The starting design is a nanobody set against an FCP1 homology domain-containing protein from Neisseriaceae.

Target sequence: MLLFLDFDGVLHSAYAFRQEQMFSQVPLFERFFRQPENARIQFVISSTWRHGRDLAALRRPFSPDIAQRIIGKTPEHVATSPIAPREQEILCYLADNLIPNEPWLALDDARSYFHHHSQRVHFCAADTGLTERDLPALAQLIARIRSHDSAA

Starting nanobody: QVQLVETGGGLVQPGGSLRLSCTASGYTSIDVISNWVRQAPGKGLEWLSGISYRGNRKYYVDSVKGRFTISRDNAKNTLYLQMNSLQPDDTAVYFCARLFGDESTGEFTFYWGQGTQVTVSS

Computed backbone of the complex, before any changes:
Amino acid sequence: MLLFLDFDGVLHSAYAFRQEQMFSQVPLFERFFRQPENARIQFVISSTWRHGRDLAALRRPFSPDIAQRIIGKTPEHVATSPIAPREQEILCYLADNLIPNEPWLALDDARSYFHHHSQRVHFCAADTGLTERDLPALAQLIARIRSHDSAA
Amino acid sequence: QVQLVETGGGLVQPGGSLRLSCTASGYTSIDVISNWVRQAPGKGLEWLSGISYRGNRKYYVDSVKGRFTISRDNAKNTLYLQMNSLQPDDTAVYFCARLFGDESTGEFTFYWGQGTQVTVSS
């Protein structure tokens, strides 16, 4: 199972403007994905942070055990259609890696990047990023994708 | 090394308009997050607005919505703030705060301009 991970409005507030506000929600993210039921989930960076940066740079905000679970980034192209541009990038990643049926979800704050009927995305509030209030819904989404898609 | 220079501040009447610019220089990676922040006399820093690299995500504090517009020109590496309907309580030093990656260390750092003074006075 892959999680497509945004940074802004997820790992910190989208309104962060001071160094100490950056990655403030990473400890919560890491604690949740260290749970035994989530430990097999791998991460792919879907954030605008991936532009002009390699995986080593994108891994630096994370603890080593989570950082090694960051396996890629989505392609950097602008869709010719304005509809669901980040969802298009995600599907392109899966196709490019020859895994079109890989179970996946996204963690993001930007509803306009996804098809409005998408059932694979958890949306955080942009002004807080990921909080304890998100965790029940995120856990339900993961469980639903597991039960619907074949377990690996 | 990234350097930011703000321009476009000055003295205006209530109801007036100004356009602030923040030009980045130096050979660096693209900025990730770009913000406008102000500091009124005797007050702390107030975040006003932010914009994503592609300009497709724009954020505003409630007090400036409808009056201020953030934009960017990536070809010129310049961030803008269009300020309309200015009032005396908009008097402040205005800063751009832009987040760049350091390709040598991989660390992300906020760079700040020197600030530009905006004074709204009748």
């Amino acid at each position: 199972m892959l999680l497509f991970l945004d940074f802004d409005g997820v790992l910190h507030s989208a309104y962060a403007f001071r160094q100490e506000q950056m990655f403030s929600q990473v400890p919560l993210f890491e604690r949740f994905f260290r749970q035994p039921e989530n430990a097999r989930i791998q991460f792919v960076i879907s954030s605008t942070w991936r532009h002009g940066r390699d995986l080593a740079a994108l891994r630096r905000p994370f603890s080593p055990d989570i950082a090694q679970r960051i396996i890629g980034k989505t392609p950097e192209h602008v869709a010719t259609s304005p509809i669901a541009p980040r969802e298009q990038e995600i599907l392109c990643y899966l196709a490019d890696n020859l895994i079109p049926n890989e179970p996946w979800l996204a963690l993001d704050d930007a509803r306009s990047y996804f098809h409005h009927h998408s059932q694979r995305v958890h949306f955080c509030a942009a002004d807080t990023g990921l909080t304890e209030r998100d965790l029940p819904a995120l856990a339900q989404l993961i469980a639903r994708i597991r039960s619907h898609d074949s377990a690996a | 090394q990234v350097q930011l220079v703000e321009t476009g501040g000055g003295l205006v009447q209530p109801g007036g308009s100004l356009r602030l610019s923040c030009t980045a220089s130096g050979y660096t990676s693209i900025d990730v997050i770009s913000n406008w922040v102000r500091q009124a006399p005797g007050k702390g820093l107030e975040w006003l607005s932010g914009i994503s690299y592609r300009g497709n995500r724009k954020y505003y504090v409630d007090s400036v919505k409808g009056r201020f517009t953030i934009s960017r020109d990536n070809a010129k590496n310049t961030l803008y703030l269009q300020m309309n309907s200015l009032q005396p309580d908009d008097t402040a030093v205005y800063f751009c705060a832009r987040l760049f990656g350091d390709e040598s260390t991989g660390e992300f750092t906020f760079y700040w301009g020197q600030g530009t003074q905006v004074t709204v006075s009748s």

Nothing here is measured: the structures and effects on binding are computed, and presumably reasonable guesses. Numbering runs sequentially along each chain rather than by an antibody scheme.

The binder surrounds the target's Phe17 with Asn35, Val37, Leu45, Trp47, Phe110 and Trp112. Its CDR1 and CDR3 loops meet at target Trp49 and Arg53, while CDR2 lies against target Asp109 and Tyr113.

## Round 1

Binder Tyr59 touches target Ala14 and Tyr15 and hydrogen-bonds to Asp109, while binder Phe110 meets target Phe17, Arg18, Gln19 and Met22. What happens with valine in place of Tyr59 and tyrosine in place of Phe110?

The pair is predicted to destabilize the complex greatly. No reliable pose emerges, and neither edit can be blamed alone.

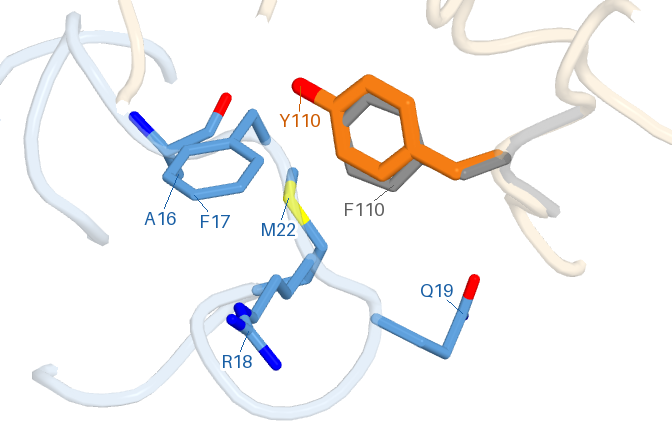
Tyrosine (orange) in place of Phe110 (gray), laid onto the earlier pose beside target Phe17, Arg18 and Met22 (blue). Here and below, any dashes link polar atoms that lie close in one sampled model; some don't hold up in repeat predictions, and the text doesn't count them.

## Round 2

Binder Ile33 rests against target Asp8. How does arginine in place of Ile33 fare?

It is predicted to stabilize the complex greatly, giving a new running best. Arginine forms a salt bridge with target Asp8, touches Trp49 and hydrogen-bonds to the backbone of Ala14. Both its reach and its charge may help.

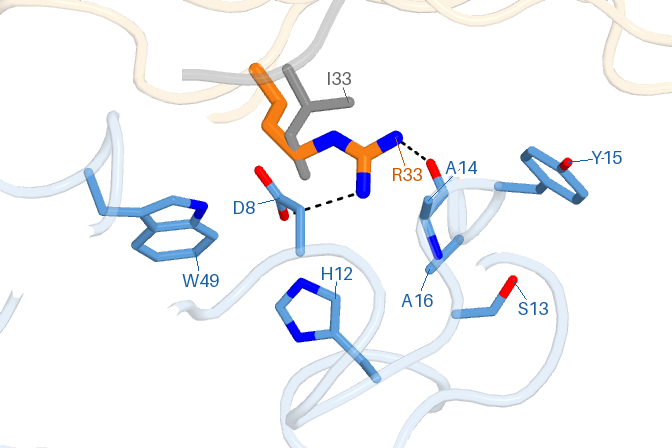
Arginine in place of Ile33, with target Asp8, Ala14 and Trp49.

## Round 3

What about isoleucine in place of Val32, which lies against target Trp49 and Arg53?

Predicted stability hardly changes, so valine stays. Isoleucine keeps the same partners, and added CDR3 packing may offset a lost backbone hydrogen bond between binder Ile30 and target Arg53.

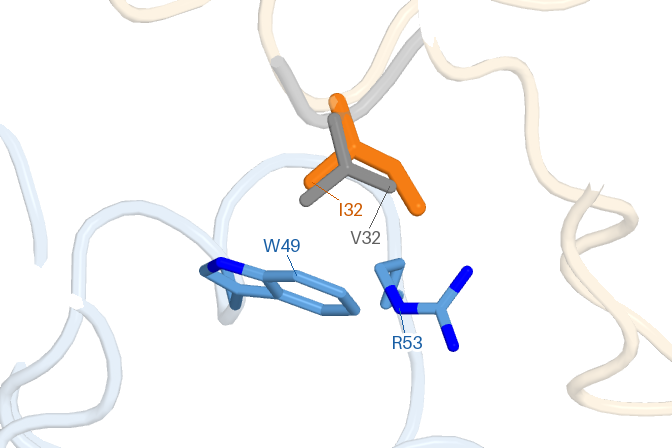
Isoleucine in place of Val32, with target Trp49 and Arg53.

## Round 4

Binder Phe108 leans on target Trp49 and Arg53, with a backbone hydrogen bond to Gln19. What does isoleucine in place of Phe108 do?

The complex is predicted to be about as stable, and the running best stands. Isoleucine keeps target Gln19 and Trp49 and trades Arg53 for Phe23, suggesting that an aromatic ring is optional here.

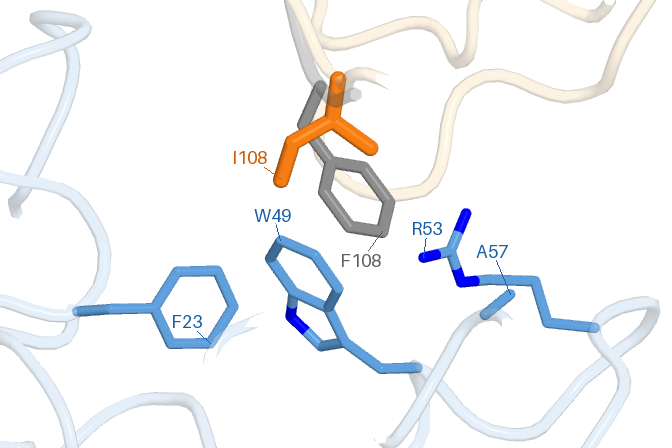
Isoleucine in place of Phe108, with target Phe23, Trp49 and Arg53.

## Round 5

Back beside target Trp49 and Arg53, what follows from tryptophan in place of Val32?

This edit is predicted to destabilize the complex. Tryptophan keeps both partners and also reaches target Ala57 and Leu58, so the contacts do not explain the loss. Its bulk may strain the fit.

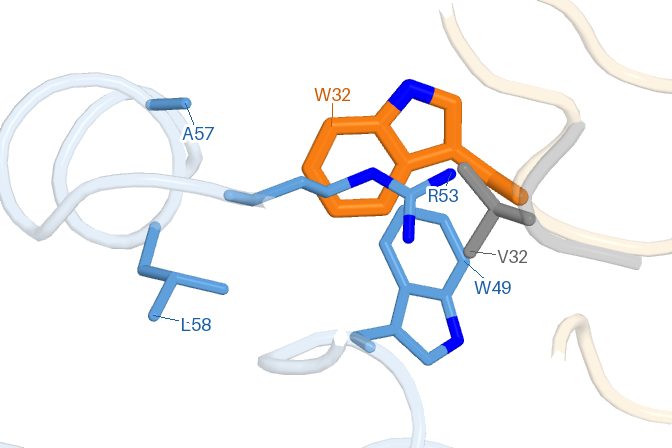
Tryptophan in place of Val32, with target Trp49, Arg53, Ala57 and Leu58.

## Round 6

Binder Arg33 pairs with target Asp8, and binder Phe108 meets target Gln19, Trp49 and Arg53. What comes of proline in place of each?

A large destabilization is predicted, with no dependable pose. Proline restricts the backbone and lacks an amide hydrogen, so either loop could be distorted.

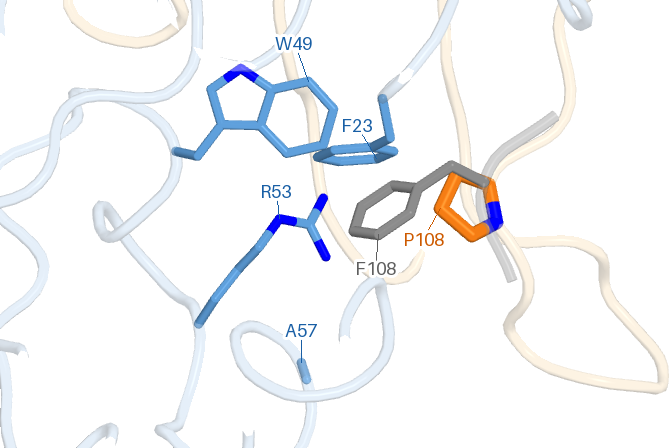
Proline in place of Phe108, laid onto the earlier pose near target Phe23, Trp49 and Arg53.

## Round 7

In the running best, binder Arg54 touches target His51 and forms a salt bridge with Glu76. What of aspartate in place of Arg54, plus isoleucine in place of Phe108 beside target Trp49 and Arg53?

Together they are predicted to stabilize the complex, and both carry forward. The aspartate only grazes target Thr48 and Tyr113, the isoleucine meets target Met22 and Trp49, and binder Tyr53 gains a hydrogen bond to target His51. Since isoleucine alone makes little difference, the aspartate probably matters, perhaps by leaving Tyr53 room to approach.

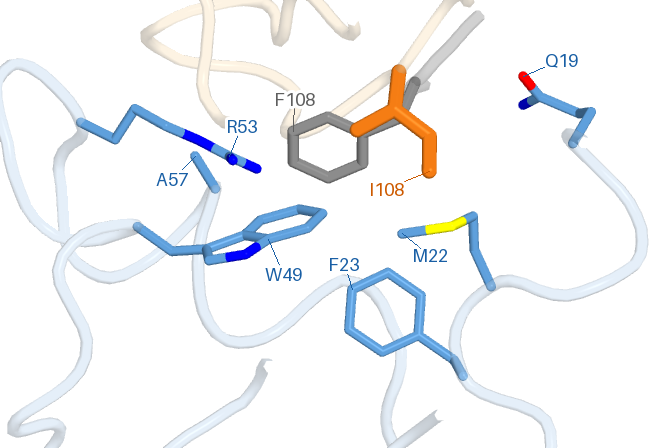
Isoleucine in place of Phe108, with target Gln19, Met22 and Trp49.

## Round 8

Binder Tyr53 now holds target His51, and binder Ile108 sits against target Met22 and Trp49. Where do tryptophan in place of Tyr53 and phenylalanine in place of Ile108 lead?

They are predicted to destabilize the complex. Tryptophan touches target His51 without the hydrogen bond, while phenylalanine exchanges target Met22 for Arg53. The larger ring at 53 may fit poorly, though its effect is not isolated.

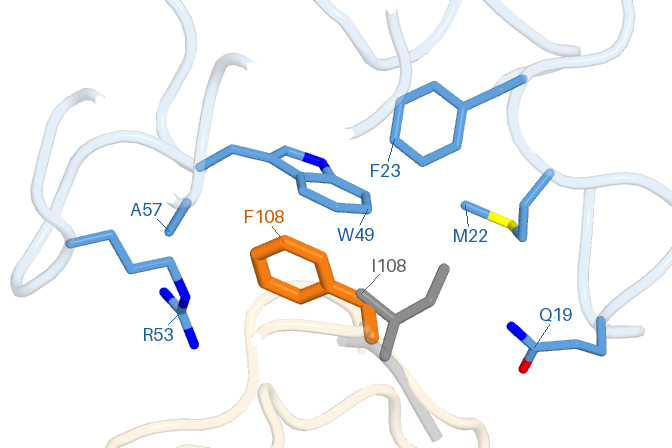
Phenylalanine in place of Ile108, with target Met22, Trp49 and Arg53.

## Round 9

Binder Glu103 shares a backbone hydrogen bond with the target's Asp54. What should we expect from tryptophan in place of Glu103, with methionine in place of Ile108 beside target Met22 and Trp49?

The prediction is a strongly destabilized complex. Tryptophan loses the backbone bond and only brushes target Ala57, while methionine trades target Met22 for Arg53. Binder Arg33 and Tyr53 also lose hydrogen bonds, hinting at a wider shift.

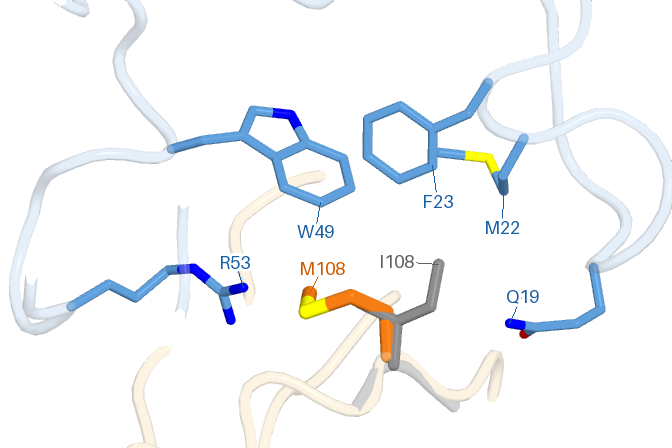
Methionine in place of Ile108, with target Met22, Trp49 and Arg53.

## Round 10

Binder Val32 touches target Trp49, and binder Arg33 bonds to target Asp8 and the backbones of Ala14 and Ala16. How do isoleucine in place of Val32 and phenylalanine in place of Arg33 fare?

These edits are predicted to stabilize the complex and join the running best. Isoleucine reaches target Trp49 and Arg53, phenylalanine lies against target Asp8, and binder Phe110 regains a backbone hydrogen bond to target Gln19. Credit cannot be divided, but filling the space at 33 may matter more than pairing charges.

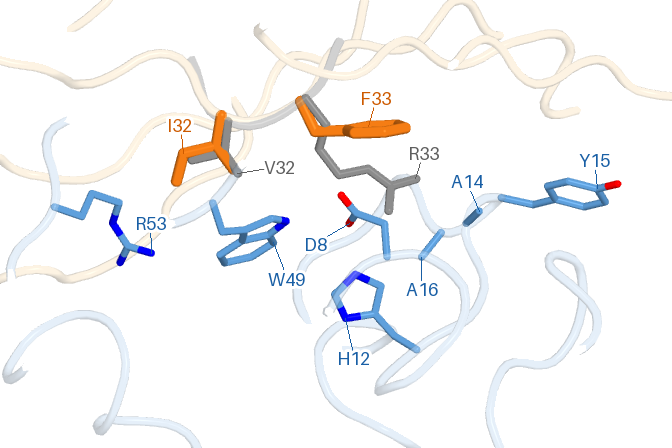
Phenylalanine in place of Arg33 and isoleucine in place of Val32, with target Asp8, Trp49 and Arg53.

## Round 11

Binder Tyr59 now spans target Ala14, Tyr15, Asp109 and Ala126, while binder Ile108 nestles against target Met22, Phe23 and Trp49. What happens with proline in place of Tyr59 and valine in place of Ile108?

The combination is predicted to destabilize the complex severely. Of those target partners, proline keeps only Tyr15 and valine only Trp49. The smaller side chains probably leave gaps.

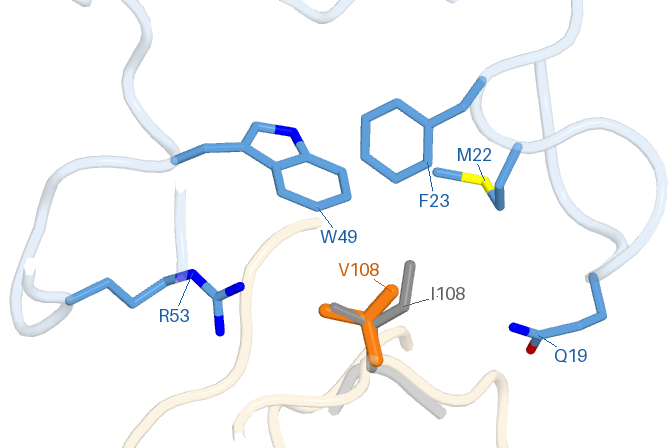
Valine in place of Ile108, with target Met22, Phe23 and Trp49.

## Round 12

Starting from those same contacts, what about lysine in place of Tyr59 and tyrosine in place of Ile108?

Strong destabilization is predicted here too. Lysine forms a salt bridge with target Asp109 but loses Ala126, and tyrosine keeps its predecessor's partners. Binder Ile30 and Ile32 both leave target Arg53. Losing the ring at 59, crowding at 108, or both could be responsible.

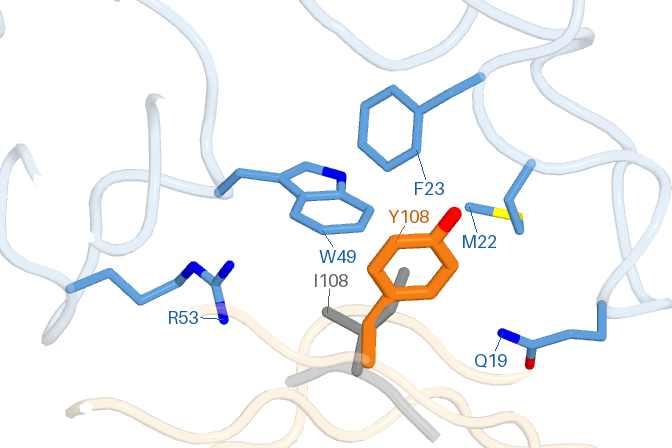
Tyrosine in place of Ile108, with target Gln19, Met22, Phe23 and Trp49.

## Round 13

Binder Ile30 touches target Arg53, and binder Ala97 just reaches target Phe17. What do glutamine in place of Ile30 and tyrosine in place of Ala97 bring?

They are predicted to destabilize the complex greatly, leaving no trustworthy pose. Tyrosine might crowd the pocket for target Phe17, although glutamine could also contribute.

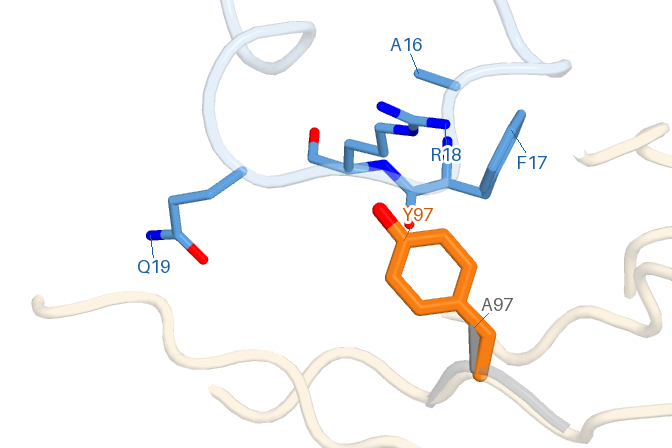
Tyrosine in place of Ala97, laid onto the earlier pose near target Phe17.

## Round 14

Binder Tyr53 both packs against and hydrogen-bonds to target His51. What is the effect of phenylalanine in place of Tyr53?

Modelled stability is essentially unchanged, and tyrosine stays. The ring still meets His51 without the hydrogen bond, so the hydroxyl appears dispensable.

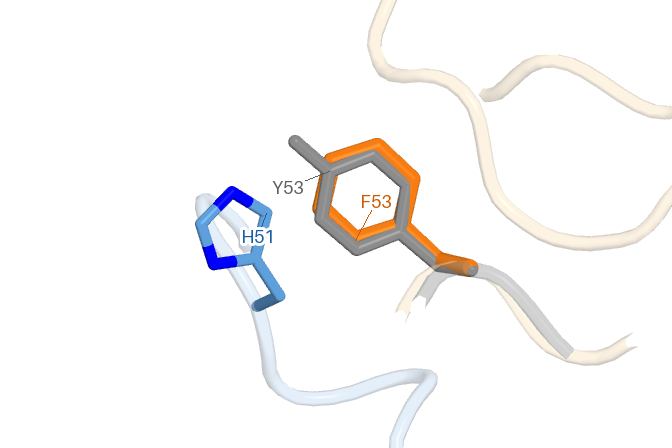
Phenylalanine in place of Tyr53, with target His51.

## Round 15

Binder Asp54 skims target Thr48 and Tyr113, while binder Arg57 lies along target Ala110 and Tyr113. What follows from isoleucine in place of Asp54 and valine in place of Arg57?

A sharp destabilization is predicted. Isoleucine finds no steady partner, and valine keeps only target Tyr113. Short hydrophobic side chains may suit this partly polar surface poorly.

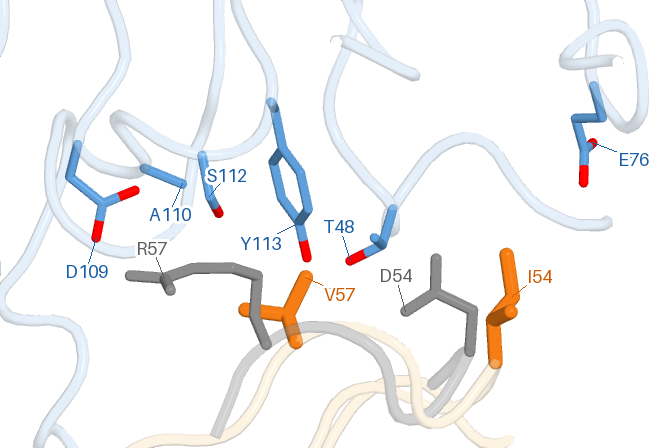
Valine in place of Arg57 and isoleucine in place of Asp54, with target Thr48, Ala110 and Tyr113.

## Round 16

Binder Glu107 forms a salt bridge with target Arg60. How does the complex respond to arginine in place of Glu107?

The edit is predicted to destabilize it. The new arginine scarcely contacts Arg60, and binder Ile30 and Gly106 lose contacts with target Arg53. Exchanging attraction for repulsion is the likely cause.

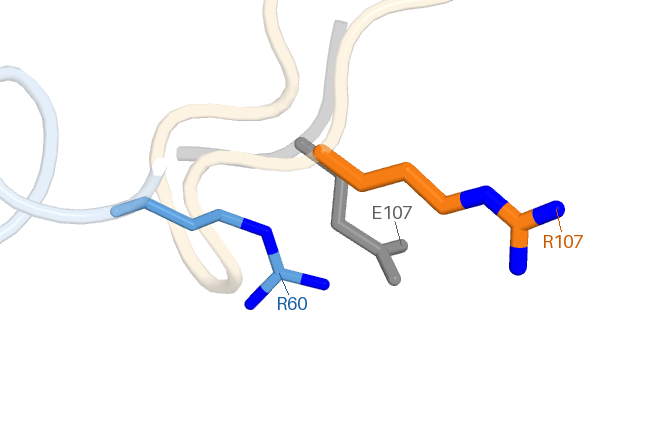
Arginine in place of Glu107, with target Arg60.

## What the predictions favor

The overall best is the design from round 10, carrying Ile32, Phe33, Asp54 and Ile108. Its complex is predicted to be far more stable than the starting one.

Final nanobody: QVQLVETGGGLVQPGGSLRLSCTASGYTSIDIFSNWVRQAPGKGLEWLSGISYDGNRKYYVDSVKGRFTISRDNAKNTLYLQMNSLQPDDTAVYFCARLFGDESTGEITFYWGQGTQVTVSS

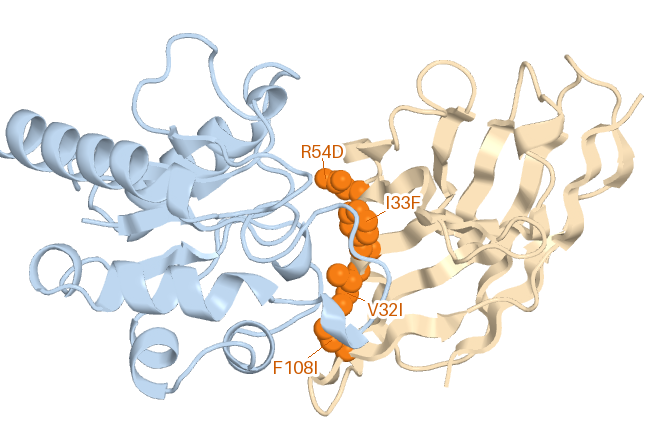
The whole final complex, with the target pale blue, the binder pale orange and side chains that differ from the start as orange spheres.

The predictions favor a largely hydrophobic cradle for target Phe17, built from binder positions 35, 37, 45, 47, 110 and 112, probably with a small residue at 97. Around target Trp49, they favor medium aliphatic side chains at 32 and 108, alongside binder Leu99. Beside target Asp8, position 33 does well with a large side chain, either arginine or phenylalanine.

In CDR2, the favored binder has tyrosine or phenylalanine at 53 against target His51, aspartate at 54, arginine at 57 along target Tyr113, and tyrosine at 59 spanning target Tyr15 and Asp109. In CDR3, it keeps glutamate at 107 facing target Arg60.

The predictions argue against tryptophan at 32 and a positive charge at 107. With less certainty, because those edits come in pairs, they also discourage replacing binder Tyr59 or putting proline at the interface.